# Mutational analysis of a nanobody designed against a rhodanese domain protein

The target is rhodanese domain-containing protein CG4456-like isoform X1 from Daktulosphaira vitifoliae.

Target sequence: MIRVITSRFDNYIFSFGSFKFLHCYSTPTNKLKKNYYHLQSARLVFPQAMSSRVMPIMDINYSKLLSLINLKTLIIDVREKEEINSSGTLPNSINIPLKEVDTALSLTDEEFEKQYNVPKPNLIETEIIFSCAAGVRSYKAATIAKGKGFTKIYNYKGGWFEWAKLISK

Starting nanobody, numbered sequentially: QVQLQESGGGLVEAGGSLRLSCLGSGLFSSLKAVGWFRQAPGKEREFVASIYRKGDFTNYADSVKGRFTISRDNAKNTVYLQMSSLKPEDTAVYYCAGMKGPEFSVWGQGTQVTVSS

Here is the predicted structure of the unmutated complex.
Amino acid sequence: MIRVITSRFDNYIFSFGSFKFLHCYSTPTNKLKKNYYHLQSARLVFPQAMSSRVMPIMDINYSKLLSLINLKTLIIDVREKEEINSSGTLPNSINIPLKEVDTALSLTDEEFEKQYNVPKPNLIETEIIFSCAAGVRSYKAATIAKGKGFTKIYNYKGGWFEWAKLISK
Amino acid sequence: QVQLQESGGGLVEAGGSLRLSCLGSGLFSSLKAVGWFRQAPGKEREFVASIYRKGDFTNYADSVKGRFTISRDNAKNTVYLQMSSLKPEDTAVYYCAGMKGPEFSVWGQGTQVTVSS
């Protein structure tokens, strides 16, 4: 993800931190003082700007899922292992049953990779798709991930049932 | 009608490699996906890997990810499972299966893989 600090958050809302100091030399001091005080208060509210309140969980459909699979985006299938063992799972996926998602995403990078054989997703850079049978358990899992600070979260709304019906020959 | 026949099983030492083959006959191209499943004695059958006809998308059980590779040769109507870094826990009968509808419904007879320690 490309971020252009001086161009991207120029106006408004942030960016951050250092950007506001650049404006100190060219704008009216009363407005700068007010903005400066606001920024100090806002830092308590935005510990990383990209924390949970900025990034909604995005429901995706079959067509969007296919495009993300072509990009090798990680899928976390939150069905129980018995469901996976009867049907298989989606491309490029790992199985973390819903009840284990909170614990799994709290593991260290080393522990996660040892257990799941893929790198632990990065909070800011890694896109994650959650999937289950029909989109309900996966949305709950996505909510857990959002609460832990993951910022690029998709929920595959149709789930395994839609995938198995729609995947073509 | 589609028929699937596995081959390539056998005895191998831990750390070794084997390649399983699944030869399809009949309407092999009608399958949405081909997969490998395995069953160890006293255990339930479990998913190992699959390859979808669309896009040659693949997926793997967590326990084999990084060690096994599934591939397809359309000219030969064959799907392969290349197994490397084998462990005693990989010992099982391996079944090839085909997905016609939303489930795997066509099954081969299985081939035994035994990994000695």
């Amino acid at each position: 993800m490309i971020r252009v600090i001086t161009s991207r958050f120029d106006n408004y809302i942030f960016s951050f931190g250092s950007f506001k100091f650049l404006h100190c030399y060219s704008t009216p001091t009363n407005k700068l003082k007010k903005n400066y005080y606001h920024l100090q208060s806002a830092r308590l509210v935005f510990p990383q700007a990209m924390s949970s309140r900025v990034m909604p969980i995005m429901d995706i459909n079959y067509s969007k899922l296919l495009s993300l699979i072509n990009l090798k985006t990680l899928i976390i299938d939150v069905r129980e292992k018995e469901e996976i063992n009867s049907s298989g799972t989606l491309p490029n996926s790992i199985n973390i049953p819903l009840k284990e998602v909170d614990t799994a995403l709290s593991l260290t990078d080393e522990e996660f990779e040892k257990q799941y054989n893929v790198p632990k997703p990065n909070l800011i850079e890694t896109e994650i798709i959650f999937s289950c049978a029909a989109g309900v358990r996966s949305y709950k899992a996505a909510t857990i991930a959002k609460g832990k600070g993951f910022t690029k979260i998709y929920n595959y709304k149709g789930g395994w049932f839609e995938w198995a019906k729609l995947i073509s020959k | 009608q589609v028929q699937l026949q596995e081959s390539g099983g056998g005895l191998v030492e831990a750390g070794g490699s084997l390649r399983l083959s699944c030869l399809g006959s009949g309407l092999f191209s009608s399958l949405k996906a081909v997969g490998w499943f395995r069953q160890a004695p006293g255990k339930e059958r479990e998913f190992v890997a699959s390859i979808y006809r669309k896009g040659d998308f693949t997926n793997y059980a967590d326990s084999v990810k990084g060690r096994f590779t599934i591939s397809r040769d359309n000219a030969k109507n064959t799907v392969y499972l290349q197994m490397s870094s084998l462990k005693p826990e990989d010992t099982a009968v391996y079944y090839c299966a085909g997905m016609k509808g939303p489930e795997f419904s066509v099954w081969g007879q299985g081939t035994q893989v035994t990994v000695s320690s």

All structures and binding changes here are computed predictions, not measurements.

## 1. Pro102Phe

The predicted effect of Pro102Phe, in the nanobody's CDR3, is to weaken binding. Proline rests against Ala164 in a target helix, while phenylalanine also reaches Lys165 and hydrogen-bonds through its backbone to target Trp160. These added contacts do not explain the loss, and the starting design remains the current lead.

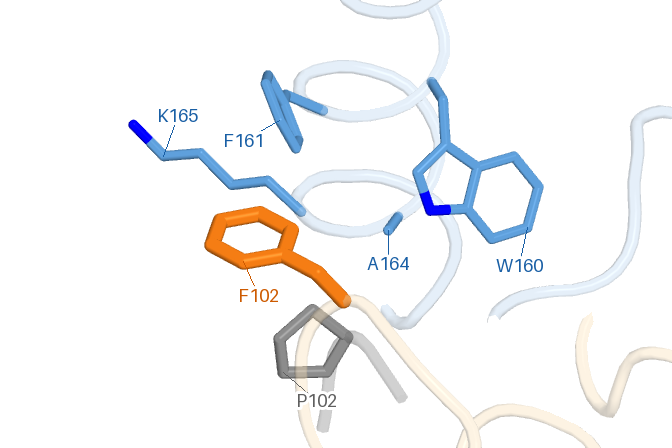
Pro102Phe, with the old side chain gray, the new one orange, and target Trp160, Phe161, Ala164 and Lys165 blue. Each close-up shows one of several predicted models, with close polar atoms joined by dashes; the text goes by what most predictions agree on, which may be fewer bonds.

## 2. Thr58Lys

For Thr58Lys, in CDR2, the computed binding verdict is neutral. Both residues only graze target Pro91 and Asn92, suggesting that this side chain contributes little. Nanobody Asn59 gains a hydrogen bond to target Ser93, but the mutation is not kept.

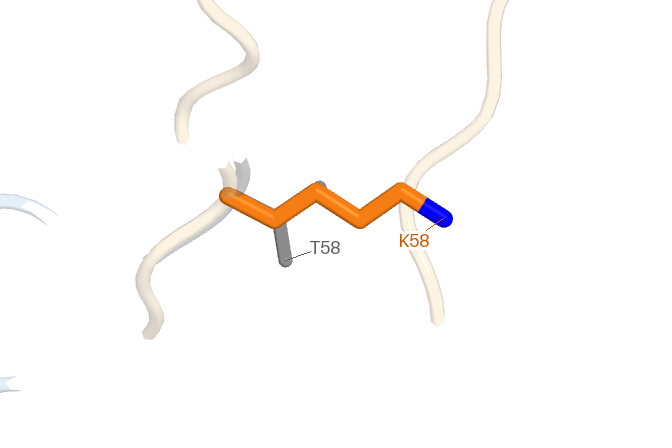
Thr58Lys, with the earlier nanobody superimposed on the new pose.

## 3. Pro102Trp

Following Pro102Trp, predicted binding is greatly reduced. Whereas proline sits against target Ala164, the mutant cannot be placed reliably and is discarded. Together with the phenylalanine result, this suggests that rigid aromatic rings fit poorly beside this helix.

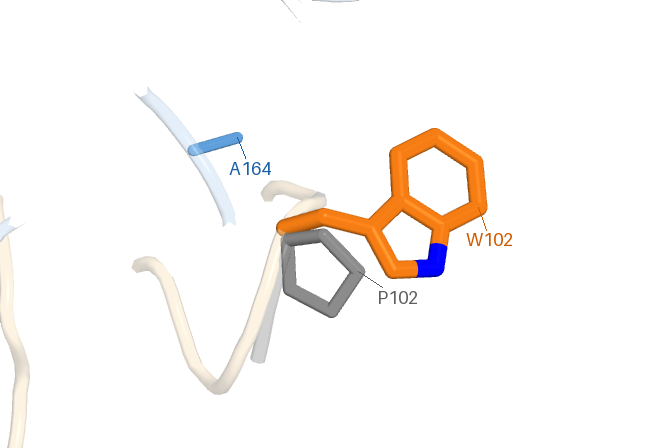
Pro102Trp overlaid on the earlier pose, beside target Ala164.

## 4. Arg53Ser and Thr58Leu

This double CDR2 mutant is expected to bind about as well as the current lead. Ser53 still touches target Lys169 but lacks arginine's hydrogen bond to its backbone. Leu58 gains a backbone-to-backbone bond with target Asn92, and nanobody Asn59 bonds to target Ser93. Gains and losses may cancel, and neither mutation is retained.

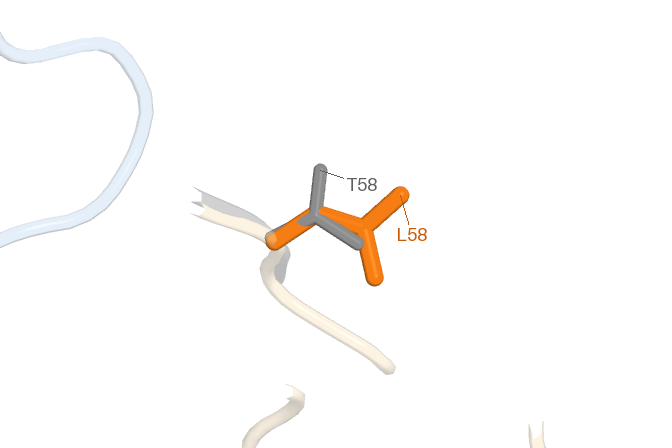
The Thr58Leu site.

## 5. Pro102Met

What Pro102Met does to modelled binding is strengthen it. Methionine keeps proline's contact with target Ala164 and extends along the helix to Phe161 and Lys165. Its flexible, nonpolar chain probably adapts to this surface better than either aromatic ring. This mutant becomes the current lead.

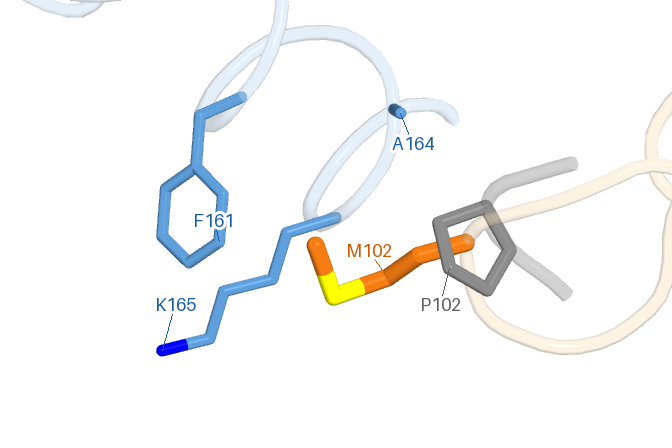
Pro102Met with target Phe161, Ala164 and Lys165.

## 6. Glu103Lys and Phe104Trp

For Glu103Lys with Phe104Trp, both in CDR3, the predicted verdict is unfavorable. Neither residue at 103 holds a stable contact. Phe104 only brushes target Ser87, whereas tryptophan lies against it and hydrogen-bonds to its backbone. The contacts do not account for the decline, and the pair is dropped.

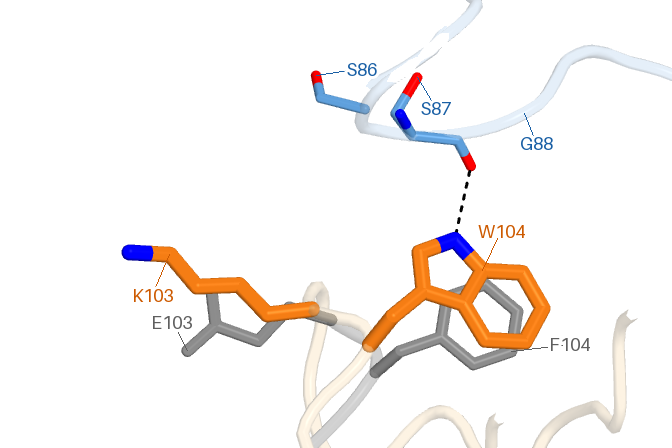
Phe104Trp and Glu103Lys with target Ser86, Ser87 and Gly88.

## 7. Gly101Met

Following Gly101Met, in CDR3, computed binding falls sharply. Glycine lies at the edge of contact with target Ala164, and the mutant yields no dependable complex. The loop may need glycine's small size or backbone freedom, and Gly101 stays.

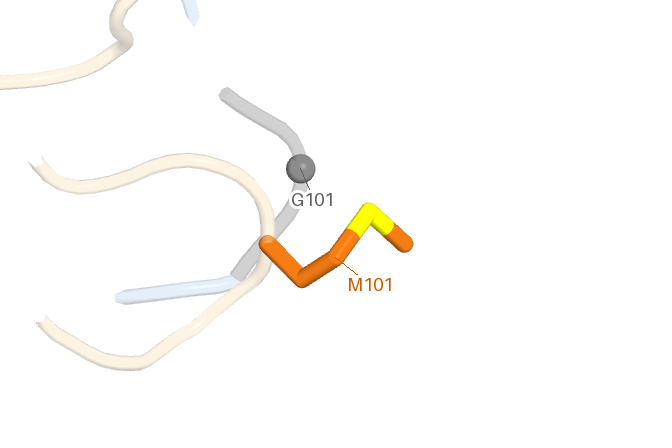
The Gly101Met site.

## 8. Glu103Lys

The Glu103Lys mutant is predicted to bind about as well as the current lead. Neither side chain steadily engages the target, and the mutation is not kept. Its neutrality suggests that the loss in mutant 6 involves Trp104, alone or in combination with Lys103.

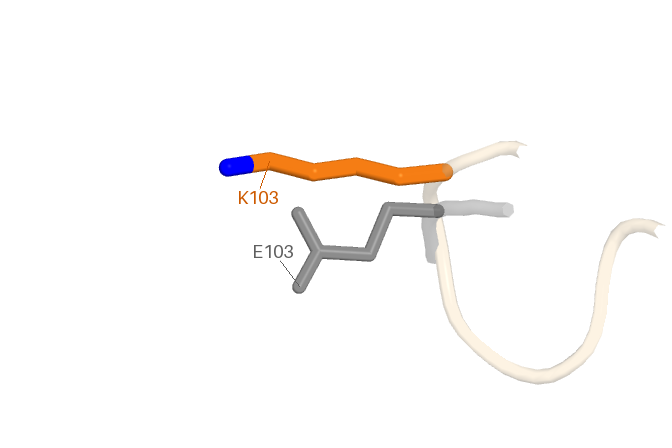
The Glu103Lys site.

## 9. Tyr52Asp and Phe104Trp

The predicted effect of Tyr52Asp, in CDR2, together with Phe104Trp is to strengthen binding. Aspartate gives up tyrosine's packing and hydrogen bond with target Trp163, keeps contact with Ile167 and bonds to Ser168. Trp104 again bonds to the backbone of target Ser87.

Nanobody Lys32 and Arg53 also gain hydrogen bonds to target Ser168, while nanobody Lys54 leaves target Ile167. A shorter residue at 52 may let this target loop settle against the CDRs, although this comparison alone cannot apportion the gain. Both mutations enter the current lead.

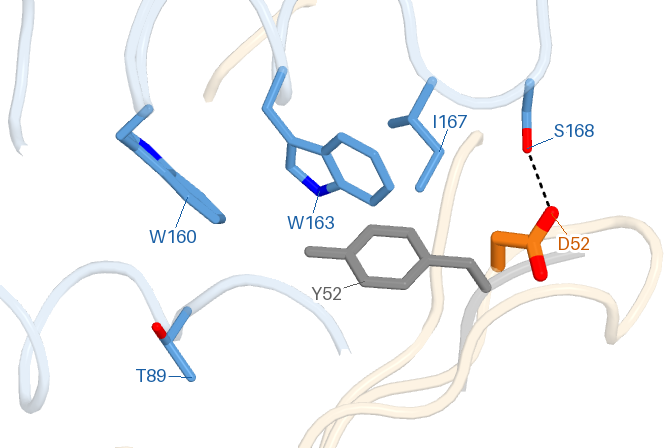
Tyr52Asp with target Thr89, Trp160, Trp163, Ile167 and Ser168.

## 10. Glu103Lys

For Glu103Lys in this new background, the computed binding verdict is favorable. Position 103 still has no lasting target contact, and nanobody Asp52 loses its bond to target Ser168, so the contacts leave the gain unexplained. A longer-range effect of the charge reversal is possible. Lys103 joins the current lead.

This design differs from mutant 6 only by Tyr52Asp, so aspartate is favored over tyrosine when Lys103 and Trp104 are present.

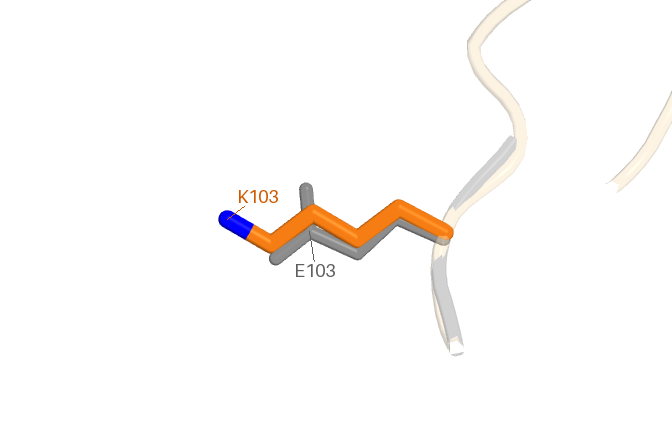
Glu103Lys in close-up.

## 11. Asn59Arg and Trp104Tyr

Following Asn59Arg, in CDR2, and Trp104Tyr, predicted binding is much reduced. In the current lead, Asn59 lies along target loop residues Thr89, Leu90 and Pro91, and Trp104 engages target Ser87. The mutant has no trustworthy placement and is set aside. Arginine may crowd the loop, but either mutation could contribute.

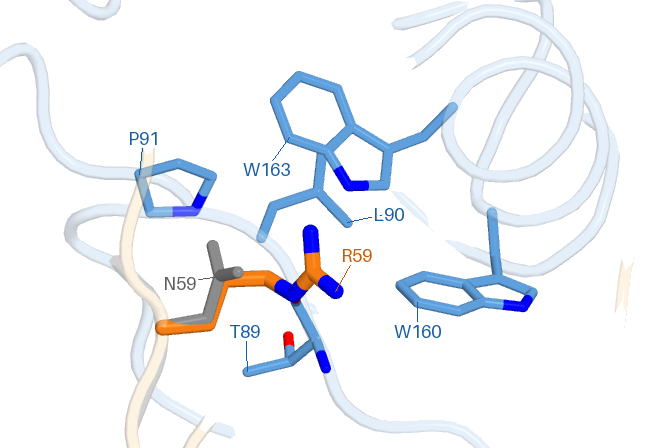
Asn59Arg overlaid on the earlier pose, with target Thr89, Leu90, Pro91, Trp160 and Trp163.

## 12. Lys32Ile and Trp104Thr

This double mutant is expected to bind far less avidly than the current lead. Lys32, in CDR1, hydrogen-bonds to the backbone of target Ala164 and Lys165 near the helix end, and also contacts Ile167 and Ser168. Isoleucine's side chain cannot donate hydrogen bonds, and Thr104 may be too short to reach target Ser87. With no reliable complex, both explanations remain tentative. Neither mutation is kept.

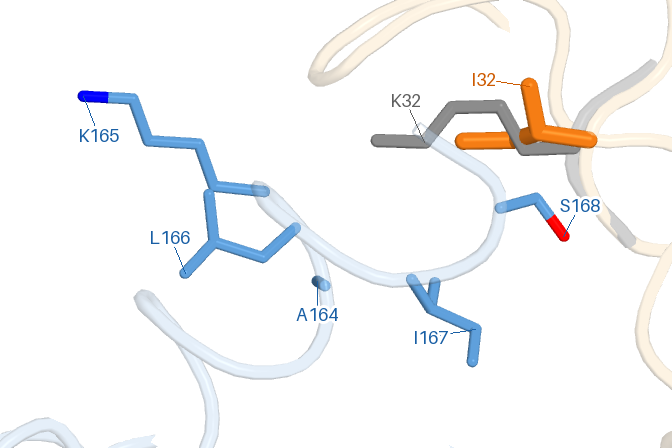
Lys32Ile overlaid on the earlier pose, with target Ala164 through Ser168.

## 13. Lys32Arg and Asn59Asp

What Lys32Arg and Asn59Asp do to modelled binding is weaken it severely. No convincing binding geometry emerges, and the pair is rejected. Arginine's broader tip may not reproduce lysine's bonds to the target helix, while aspartate would bring a charge against target Thr89 through Pro91. Their separate effects are unresolved.

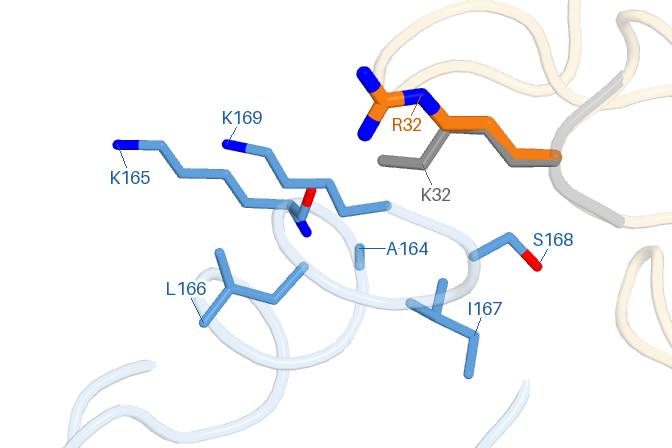
Lys32Arg overlaid on the earlier pose, with target Ala164 through Lys169.

## 14. Phe57Leu and Trp104Phe

For Phe57Leu, in CDR2, with Trp104Phe, the predicted verdict is strongly unfavorable. Phe57 occupies a hydrophobic patch formed by target Leu66, Ile69, Pro91, Trp163 and Ile167, and the smaller leucine no longer reaches Ile69. Phe104 loses the hydrogen bond to target Ser87 and only skims that residue. Either loss may matter, despite a new bond from nanobody Asn59 to the backbone of target Thr89. The current lead stands.

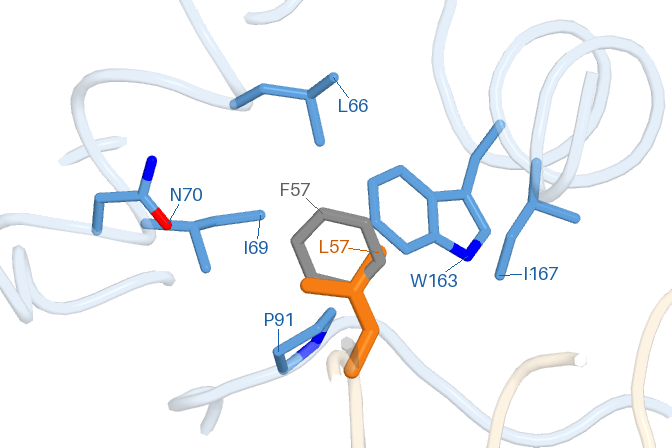
Phe57Leu with target Leu66, Ile69, Asn70, Pro91, Trp163 and Ile167.

## 15. Phe57Pro

Following Phe57Pro, computed binding drops steeply. The mutant cannot be positioned with confidence and is discarded. Proline probably leaves much of the target's hydrophobic patch uncovered and may also distort the CDR2 backbone.

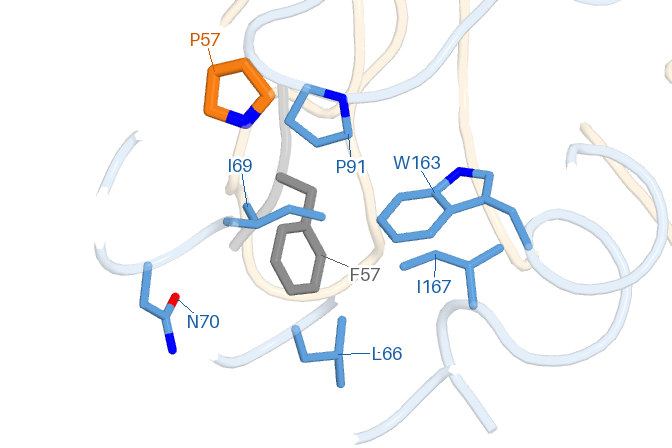
Phe57Pro overlaid on the earlier pose, with target Leu66, Ile69, Asn70, Pro91, Trp163 and Ile167.

## 16. Trp104Tyr

The Trp104Tyr mutant is predicted to bind less avidly than the current lead. Tyrosine makes only glancing contact with target Ser86 and Ser87 and loses tryptophan's bond to the Ser87 backbone, although nanobody Asp52 regains its bond to target Ser168. The indole seems better shaped to pack and donate a hydrogen bond at once, and Trp104 stays.

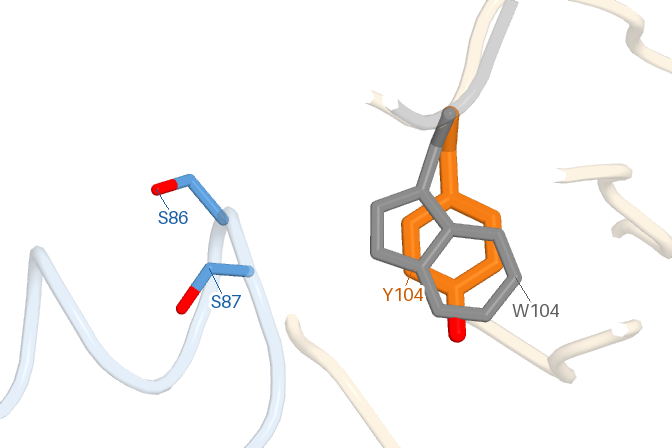
Trp104Tyr with target Ser86 and Ser87.

## Final design and target preferences

The best design is mutant 10, carrying Tyr52Asp, Pro102Met, Glu103Lys and Phe104Trp. It is predicted to bind far better than the starting nanobody, with a confidently modelled interface.

Final sequence: QVQLQESGGGLVEAGGSLRLSCLGSGLFSSLKAVGWFRQAPGKEREFVASIDRKGDFTNYADSVKGRFTISRDNAKNTVYLQMSSLKPEDTAVYYCAGMKGMKWSVWGQGTQVTVSS

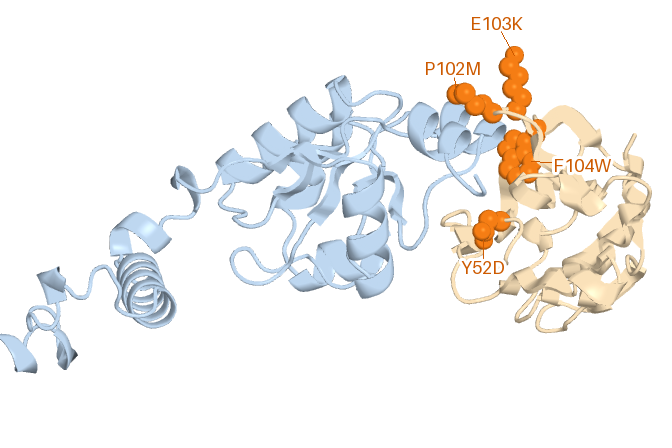
The final complex, with the target pale blue, the nanobody pale orange and the mutated side chains as orange spheres.

The predictions favor a binder with an aromatic Phe57 on the hydrophobic patch around target Trp163, and a flexible, nonpolar Met102 along the helix at target Phe161, Ala164 and Lys165. They also favor a short Asp52 beside target Ile167, a hydrogen-bonding Trp104 at target Ser87, and Lys103. These three are best treated as a set, since the latter two together are unfavorable while Tyr52 remains.

Nanobody Lys32, bonding to the helix backbone, and the neutral Asn59, against the target loop, appear worth preserving, though they are altered only in double mutants. Framework residues Phe37, Glu46, Phe47, Asp62 and Lys65 also contact the target but are untested. The predictions argue against aromatic rings at nanobody position 102, bulk at 101, proline at 57 and, in the final background, smaller replacements for Trp104.